Redesigning a nanobody against a DinB-like protein

The target is a DinB-like domain-containing protein from Cytophagales.

Target sequence: MEPSRNNSETLYKSFELTYHLWNKWLSELDFSTLVLVPSSGGWSIGQLYLHLINETNWYLDQVIECLGNSANHSEQMTESAKVMFANNSFPDIKIKGDTAINDSIPQPESKEALLDSFLLMMQKAQEVWTTFLHCDKHGKSQHPGLGYFSPEEWMQYADMHFRHHRKQKDHILAMIHND

Starting nanobody, numbered sequentially along the chain: QVQLVESGGGLVQPGGSLRLSCAASGSTRRIFLMGWYRQAPGKQRELVAHIFRGGTTNYADSVKGRFTISRDNAKNTVYLQMNSLKPEDTAVYYCNEARLGGYNVYRPNPSSAKSWGQGTQVTVSS

Structure prediction before any mutation:
């Protein structure tokens, strides 16, 4: 088995493909659908997108923290995180609609604003990744519960996070269709 | 630990031009997105334009085609070239690192005023 010479390119391409798929899905929904909360509770599709955008922008900030230094170079992710990254997927955990735990996520102001925010997230990802690829050195930064991640691990994490929420997106759409 | 200093404002007639400068100093290597914002009296501060470190730009609809944001990475300076100025462009103009935190980057949070400089006044008056 040979390690990939283009692992960073593969990770970024996977994230980029994930972005394009989610952007296509967003483009296909009208605003009234985006802000419709299921009668059973939980998030609207619009709130889910804002969650993903906000979390991904934070993951990209972690990549930025890693650039141009060797901080935490010898630290590692937790053993449970190693399994998750090897599987290239988050664990299959049922999501309950306990909104008391989450910060209140507003509805998007408009479809156009949501599309703009999503595009800006992707522009940030491209700029950050291009800078990473030209850096001579990089460290790691700490995830609150999974140990320390390198820039490549943060990018893979962002992609896994989006893919994890696909089931939730489909579930929300099914629920509002039946309401 | 980044310091940002705005300059280049002034009084101009409608149709005139100004070029604003935002000089950054300190630990600037981690600044990936810079923005110009403006606040007219009695109004909320609003985004005018952003520029990424690599040169990608975004503009508010109200200034598209009239304003140009640019940067000189060697000088750590961001510029706002303002052409075809109108009375409604009258405001104090601020630069800041633009943050994509929260749920809409096009809506800067006024409660972050502690991180803002004094700005530079632009007055468009006949």
């Amino acid at each position: 088995m040979e390690p990939s010479r283009n692992n960073s390119e593969t990770l970024y391409k996977s994230f980029e493909l994930t972005y394009h798929l989610w952007n296509k899905w967003l483009s296909e929904l009208d605003f009234s659908t985006l802000v419709l909360v299921p009668s059973s509770g939980g998030w609207s599709i619009g709130q889910l997108y804002l969650h993903l955008i906000n979390e991904t922008n934070w993951y990209l900030d972690q990549v930025i923290e890693c650039l141009g230094n060797s901080a935490n170079h010898s630290e590692q992710m937790t053993e449970s995180a190693k399994v998750m990254f090897a599987n290239n997927s988050f664990p299959d955990i049922k999501i309950k609609g306990d909104t008391a735990i989450n910060d209140s996520i507003p509805q998007p102001e408009s479809k156009e604003a949501l599309l703009d925010s999503f595009l800006l997230m992707m522009q940030k990802a491209q700029e950050v990744w291009t800078t990473f690829l030209h850096c001579d050195k990089h460290g790691k930064s700490q995830h609150p519960g999974l140990g320390y991640f390198s820039p490549e691990e943060w990018m893979q994490y962002a992609d896994m996070h989006f893919r994890h929420h696909r089931k939730q997106k489909d579930h929300i759409l099914a629920m509002i269709h039946n309401d | 630990q980044v310091q940002l200093v705005e300059s280049g404002g002034g009084l101009v007639q409608p149709g005139g031009s100004l070029r604003l400068s935002c000089a950054a100093s300190g630990s600037t290597r981690r600044i990936f997105l810079m923005g110009w914002y403006r606040q007219a009296p009695g109004k909320q501060r609003e985004l005018v334009a952003h520029i990424f470190r690599g040169g990608t730009t975004n503009y508010a609809d109200s200034v598209k085609g009239r304003f140009t944001i640019s940067r000189d990475n060697a000088k750590n300076t961001v510029y706002l070239q303002m052409n075809s100025l109108k009375p409604e462009d009258t405001a104090v103009y601020y630069c800041n690192e633009a943050r994509l935190g929260g749920y809409n980057v096009y809506r800067p949070n006024p409660s972050s005023a502690k991180s803002w400089g004094q700005g530079t006044q632009v007055t468009v008056s006949s």

All structures and outcomes here come from computation, not from experiment.

The first step makes R99H in the binder's CDR3, which strengthens the predicted association relative to the starting design. Neither arginine nor histidine keeps a hold on the target here, but binder Y106 now rests against target A113, so the benefit may be indirect. This design becomes the reference, the best so far, on which further changes are made.

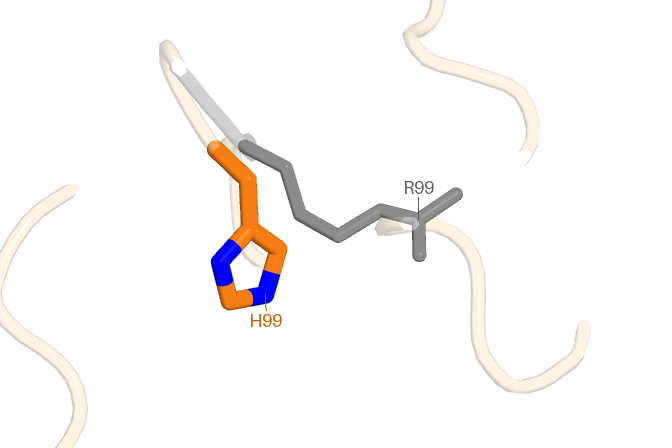
R99H, with no target residue near enough to draw; close-ups show old side chains in gray, new ones in orange and target residues in blue. In every panel, a dashed line is a polar contact in that particular model; the text follows the consensus of the predictions, so the two can differ.

Swapping in F32L and Y103I is expected to leave a far weaker binder. In the reference, F32 in CDR1 lies against target I64, E127, V128 and T131, while Y103 in CDR3 covers target L50, N54, I105 and P106. The variant cannot be placed reliably on the target. Smaller aliphatic side chains may fail to fill the space of the rings, though the two effects cannot be separated.

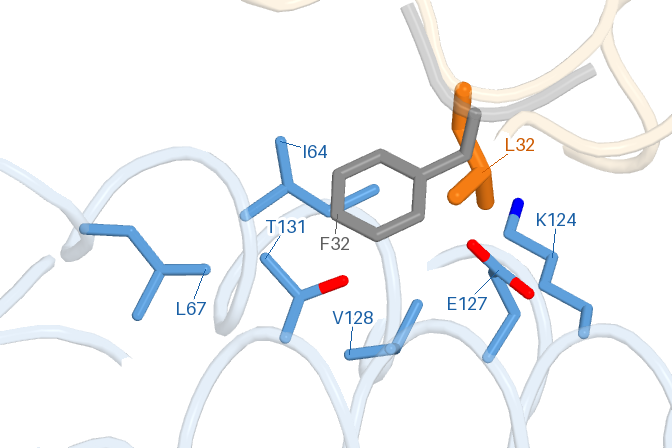
F32L beside target I64, L67, K124, E127, V128 and T131.

Next comes N104Q in CDR3, a predicted regression from the reference. The asparagine hydrogen-bonds to E109 in a target loop, whereas glutamine only grazes it. Both carry an amide, so the extra carbon probably puts that group out of position.

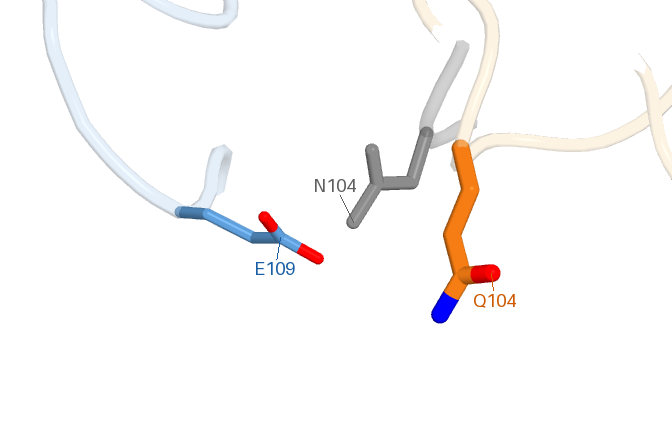
N104Q beside target E109.

Relative to the reference, R53I, P108I and S112T together leave the modelled association about the same. Position 53 in CDR2 skims target E127 and T131 with either side chain, and the two CDR3 positions make no lasting contact. Binder T56 gains packing and a backbone hydrogen bond with target E127, perhaps offsetting the loss of binder R30's salt bridge to target E65 and binder Y106's contact with target A113. The changes are not kept.

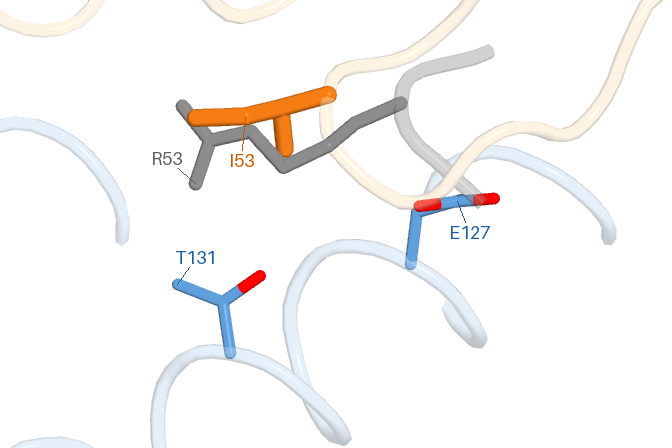
R53I beside target E127 and T131.

Introducing R30P and N104K gives a weaker predicted binder. R30 in CDR1 lies against target I64 and E65 and pairs with the latter's charge, while proline merely brushes I64. Lysine at 104 loses the hydrogen bond to target E109 despite its complementary charge. The binder shifts, and although its R29 takes over the salt bridge, its V105 and Y106 leave target S117 and A113, respectively.

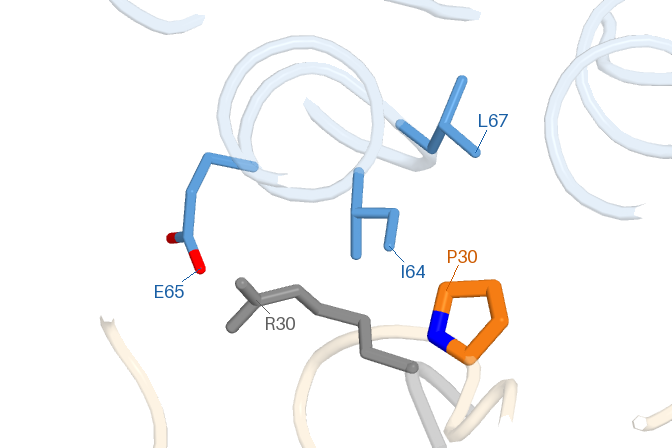
R30P beside target I64, E65 and L67.

The step combining R30Y, F32Y and V105W is a large computed regression. It alters binder R30's salt bridge, F32's largely nonpolar seat, and the CDR3 valine that meets target S117 and L120. Crowding by the new rings is plausible, but there is no trustworthy model of the complex in which to check it.

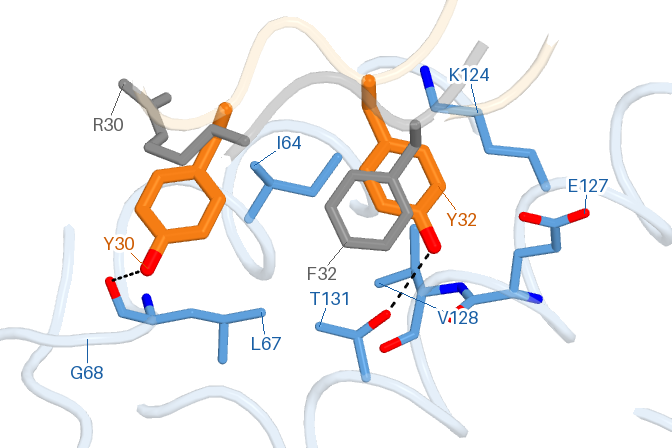
F32Y and R30Y beside target I64, L67, G68, K124, E127, V128 and T131.

Against the same reference, Y103E with R107Q greatly weakens the predicted association. The pair removes the ring that covers target L50 and its neighbors, along with binder R107's salt bridge to target E109. No dependable binding arrangement emerges. Making CDR3 more negative near a target glutamate may add to the cost of the lost packing.

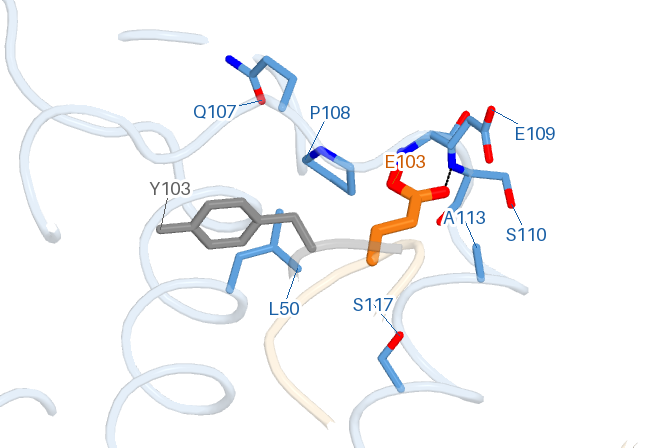
Y103E beside target L50, Q107, P108, E109, S110, A113 and S117.

Swapping R53I and A113F into the nanobody is expected to make it a far stronger binder. Yet I53 only skims target E127 and T131, as arginine does, and CDR3 position 113 has no stable partner before or after. Binder T56 again gains packing and a backbone hydrogen bond with target E127, while binder R30, V105 and Y106 lose their respective links to target E65, S117 and A113. These contacts do not explain so large a gain. Both changes enter the reference.

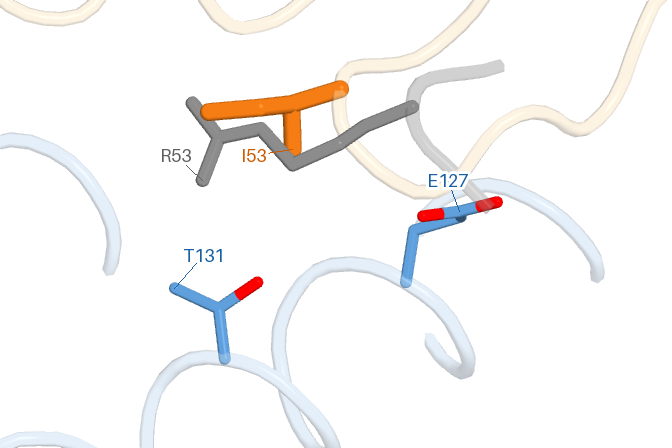
R53I beside target E127 and T131.

R30L with P108I is a large predicted regression from this new reference. Binder R30 now only grazes target L67, T131 and C135, and leucine loses even that, while position 108 stays disengaged. The damage may lie elsewhere: binder L100 stops packing against target N57, and binder N104 loses its bond to target E109, although binder N58 gains one to target Q123.

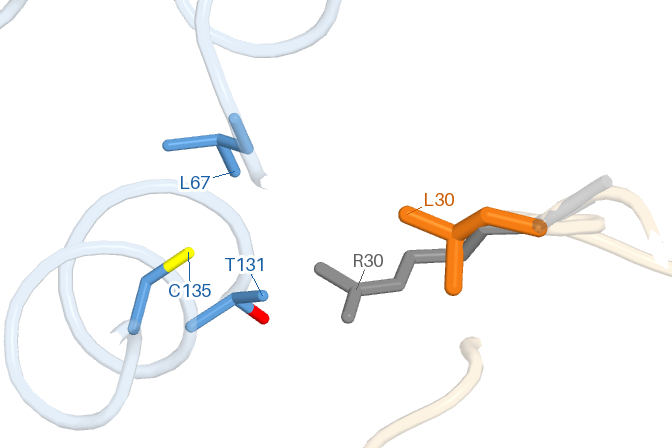
R30L beside target L67, T131 and C135.

Together, G55Q, N104Q and S112T sharply weaken the modelled association. Position 55 in CDR2 remains at the fringe of target E127, and binder position 112 still has no partner. Q104 again loses the hydrogen bond to target E109, which probably accounts for part of the drop. Meanwhile, binder H50 replaces N58 against target L120, and N58 bonds to target Q123.

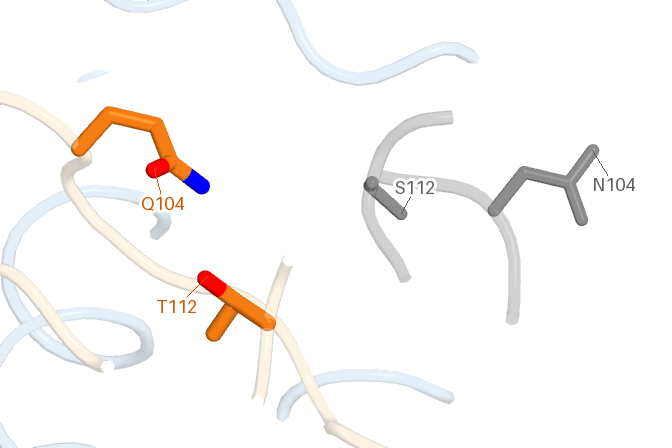
N104Q and S112T, with the old binder laid onto the new pose and no target residue near enough to draw.

Putting in P108I and K114R leaves a far weaker binder in the prediction. Neither CDR3 position engages the target before or after, and a new hydrogen bond from binder N58 to target Q123 does not explain the loss. Proline may help hold the loop's shape. If so, other changes would have masked its removal in the earlier step that tied.

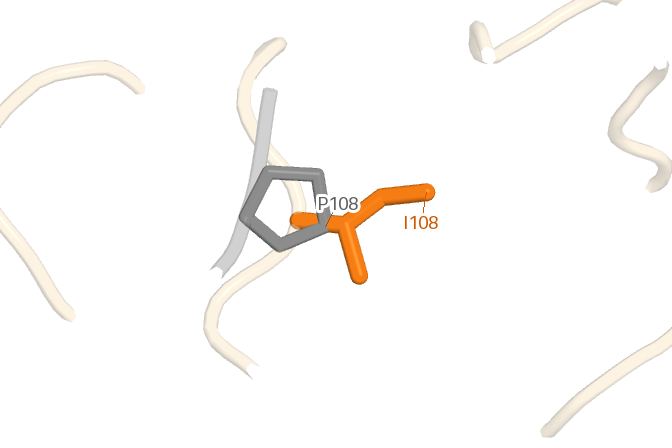
P108I, with no target residue near enough to draw.

The pairing of R30L and N104Q is a computed regression. L30 retains just a light touch on target T131, and Q104 gives up the bond to target E109, while binder N58 again bonds to target Q123. The result agrees with N104Q alone and leaves leucine's share uncertain.

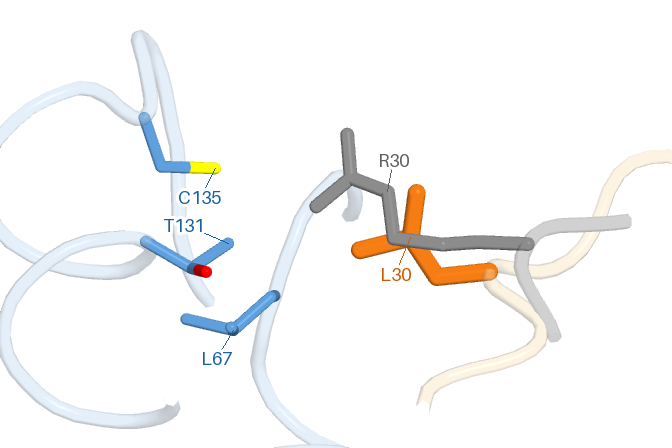
R30L beside target L67, T131 and C135.

Relative to the reference, R30L, G55Q and N104Q weaken the predicted association. All three new side chains make only glancing contacts: L30 with target I64 and L67, Q55 with E127, and Q104 with N54 in place of the E109 bond. The binder shifts, bringing its F32 against target K124 and its I53 against target I64 and E127. That apparently does not make up for the losses, which include binder F52's contact with target K124 and binder T56's packing and backbone bond with target E127.

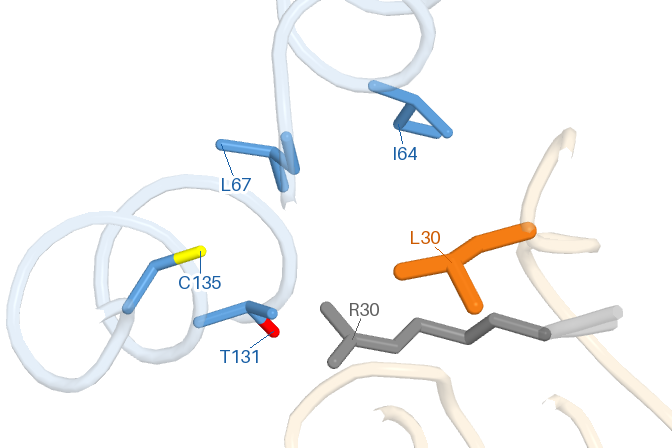
R30L beside target I64, L67, T131 and C135.

Swapping in I31L, L100G and F113A is expected to give a far stronger binder. L100 in CDR3 lies against target N57, L120 and K124, whereas glycine makes a backbone hydrogen bond to N57. Binder L33, H50 and F52 now close around target L120, while binder N58 leaves it and binder T56 loses its packing against target E127. Removing the leucine may let the surfaces settle together. Binder positions 31 and 113 make no persistent contact either way, but their contribution cannot be excluded. All three changes are kept.

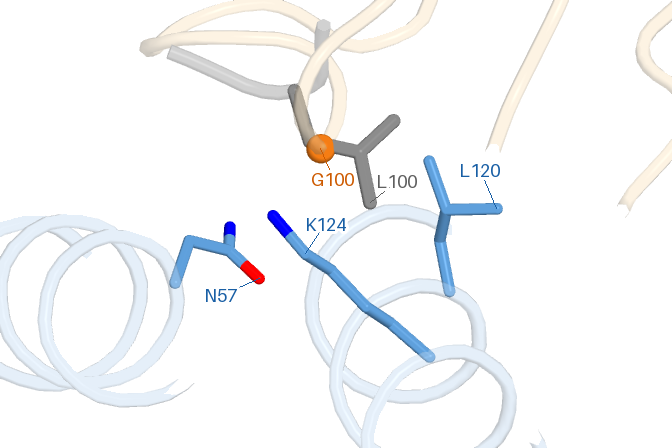
L100G beside target N57, L120 and K124.

R30V with N58V is a large predicted regression from that reference. Binder position 30 is disengaged with either residue. In CDR2, valine trades N58's hydrogen bond to target Q123 for contact with target L120. Binder V105 also reaches L120, but binder L33 and H50 lose it, and binder T56 comes off target Q123. The new nonpolar contacts seem a poor substitute for the arrangement they displace.

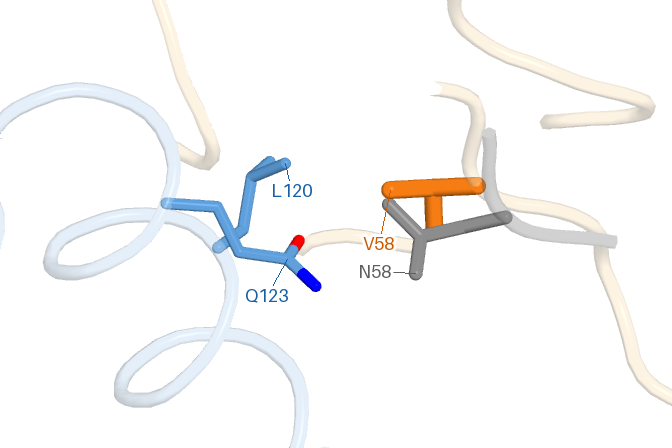
N58V beside target L120 and Q123.

The best design overall therefore carries I31L, R53I, R99H and L100G, with position 113 back to alanine. It is predicted to bind far better than the start, with a confidently modelled interface.

Final sequence: QVQLVESGGGLVQPGGSLRLSCAASGSTRRLFLMGWYRQAPGKQRELVAHIFIGGTTNYADSVKGRFTISRDNAKNTVYLQMNSLKPEDTAVYYCNEAHGGGYNVYRPNPSSAKSWGQGTQVTVSS

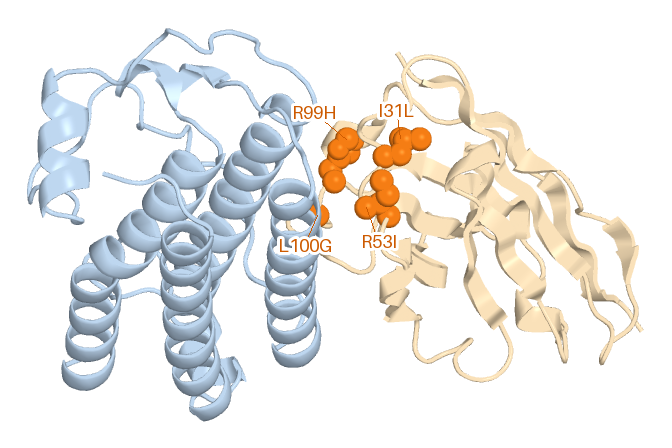
The final complex, with the target in pale blue, the binder in pale orange and side chains that differ from the start as orange spheres.

Against this target, the predictions favor aromatic rings at the binder's main packing sites. F32 covers target I64, E127, V128 and T131, and Y103 covers target L50, N54, I105 and P106. F52 lies along the target helix from L120 to E127, sharing L120 with binder L33 and H50. The favored combination also has isoleucine at 53, histidine at 99 and glycine at 100, the latter two making backbone hydrogen bonds to target K124 and N57. Of these three changes, only R99H is tested alone.

Around that core, the models favor polar groups with the right reach. Binder N104 and R107 meet target E109, the G54 backbone and T56 bond to target E127, N58 bonds to target Q123, and Y106 bonds to target D116, with V105 packed alongside.

The clearest thing to avoid is lengthening binder N104, even to glutamine. Combinations that replace F32, Y103, N58 or R30 also fare poorly, and none containing P108I improves the prediction, though the blame in those steps cannot be assigned to a single change.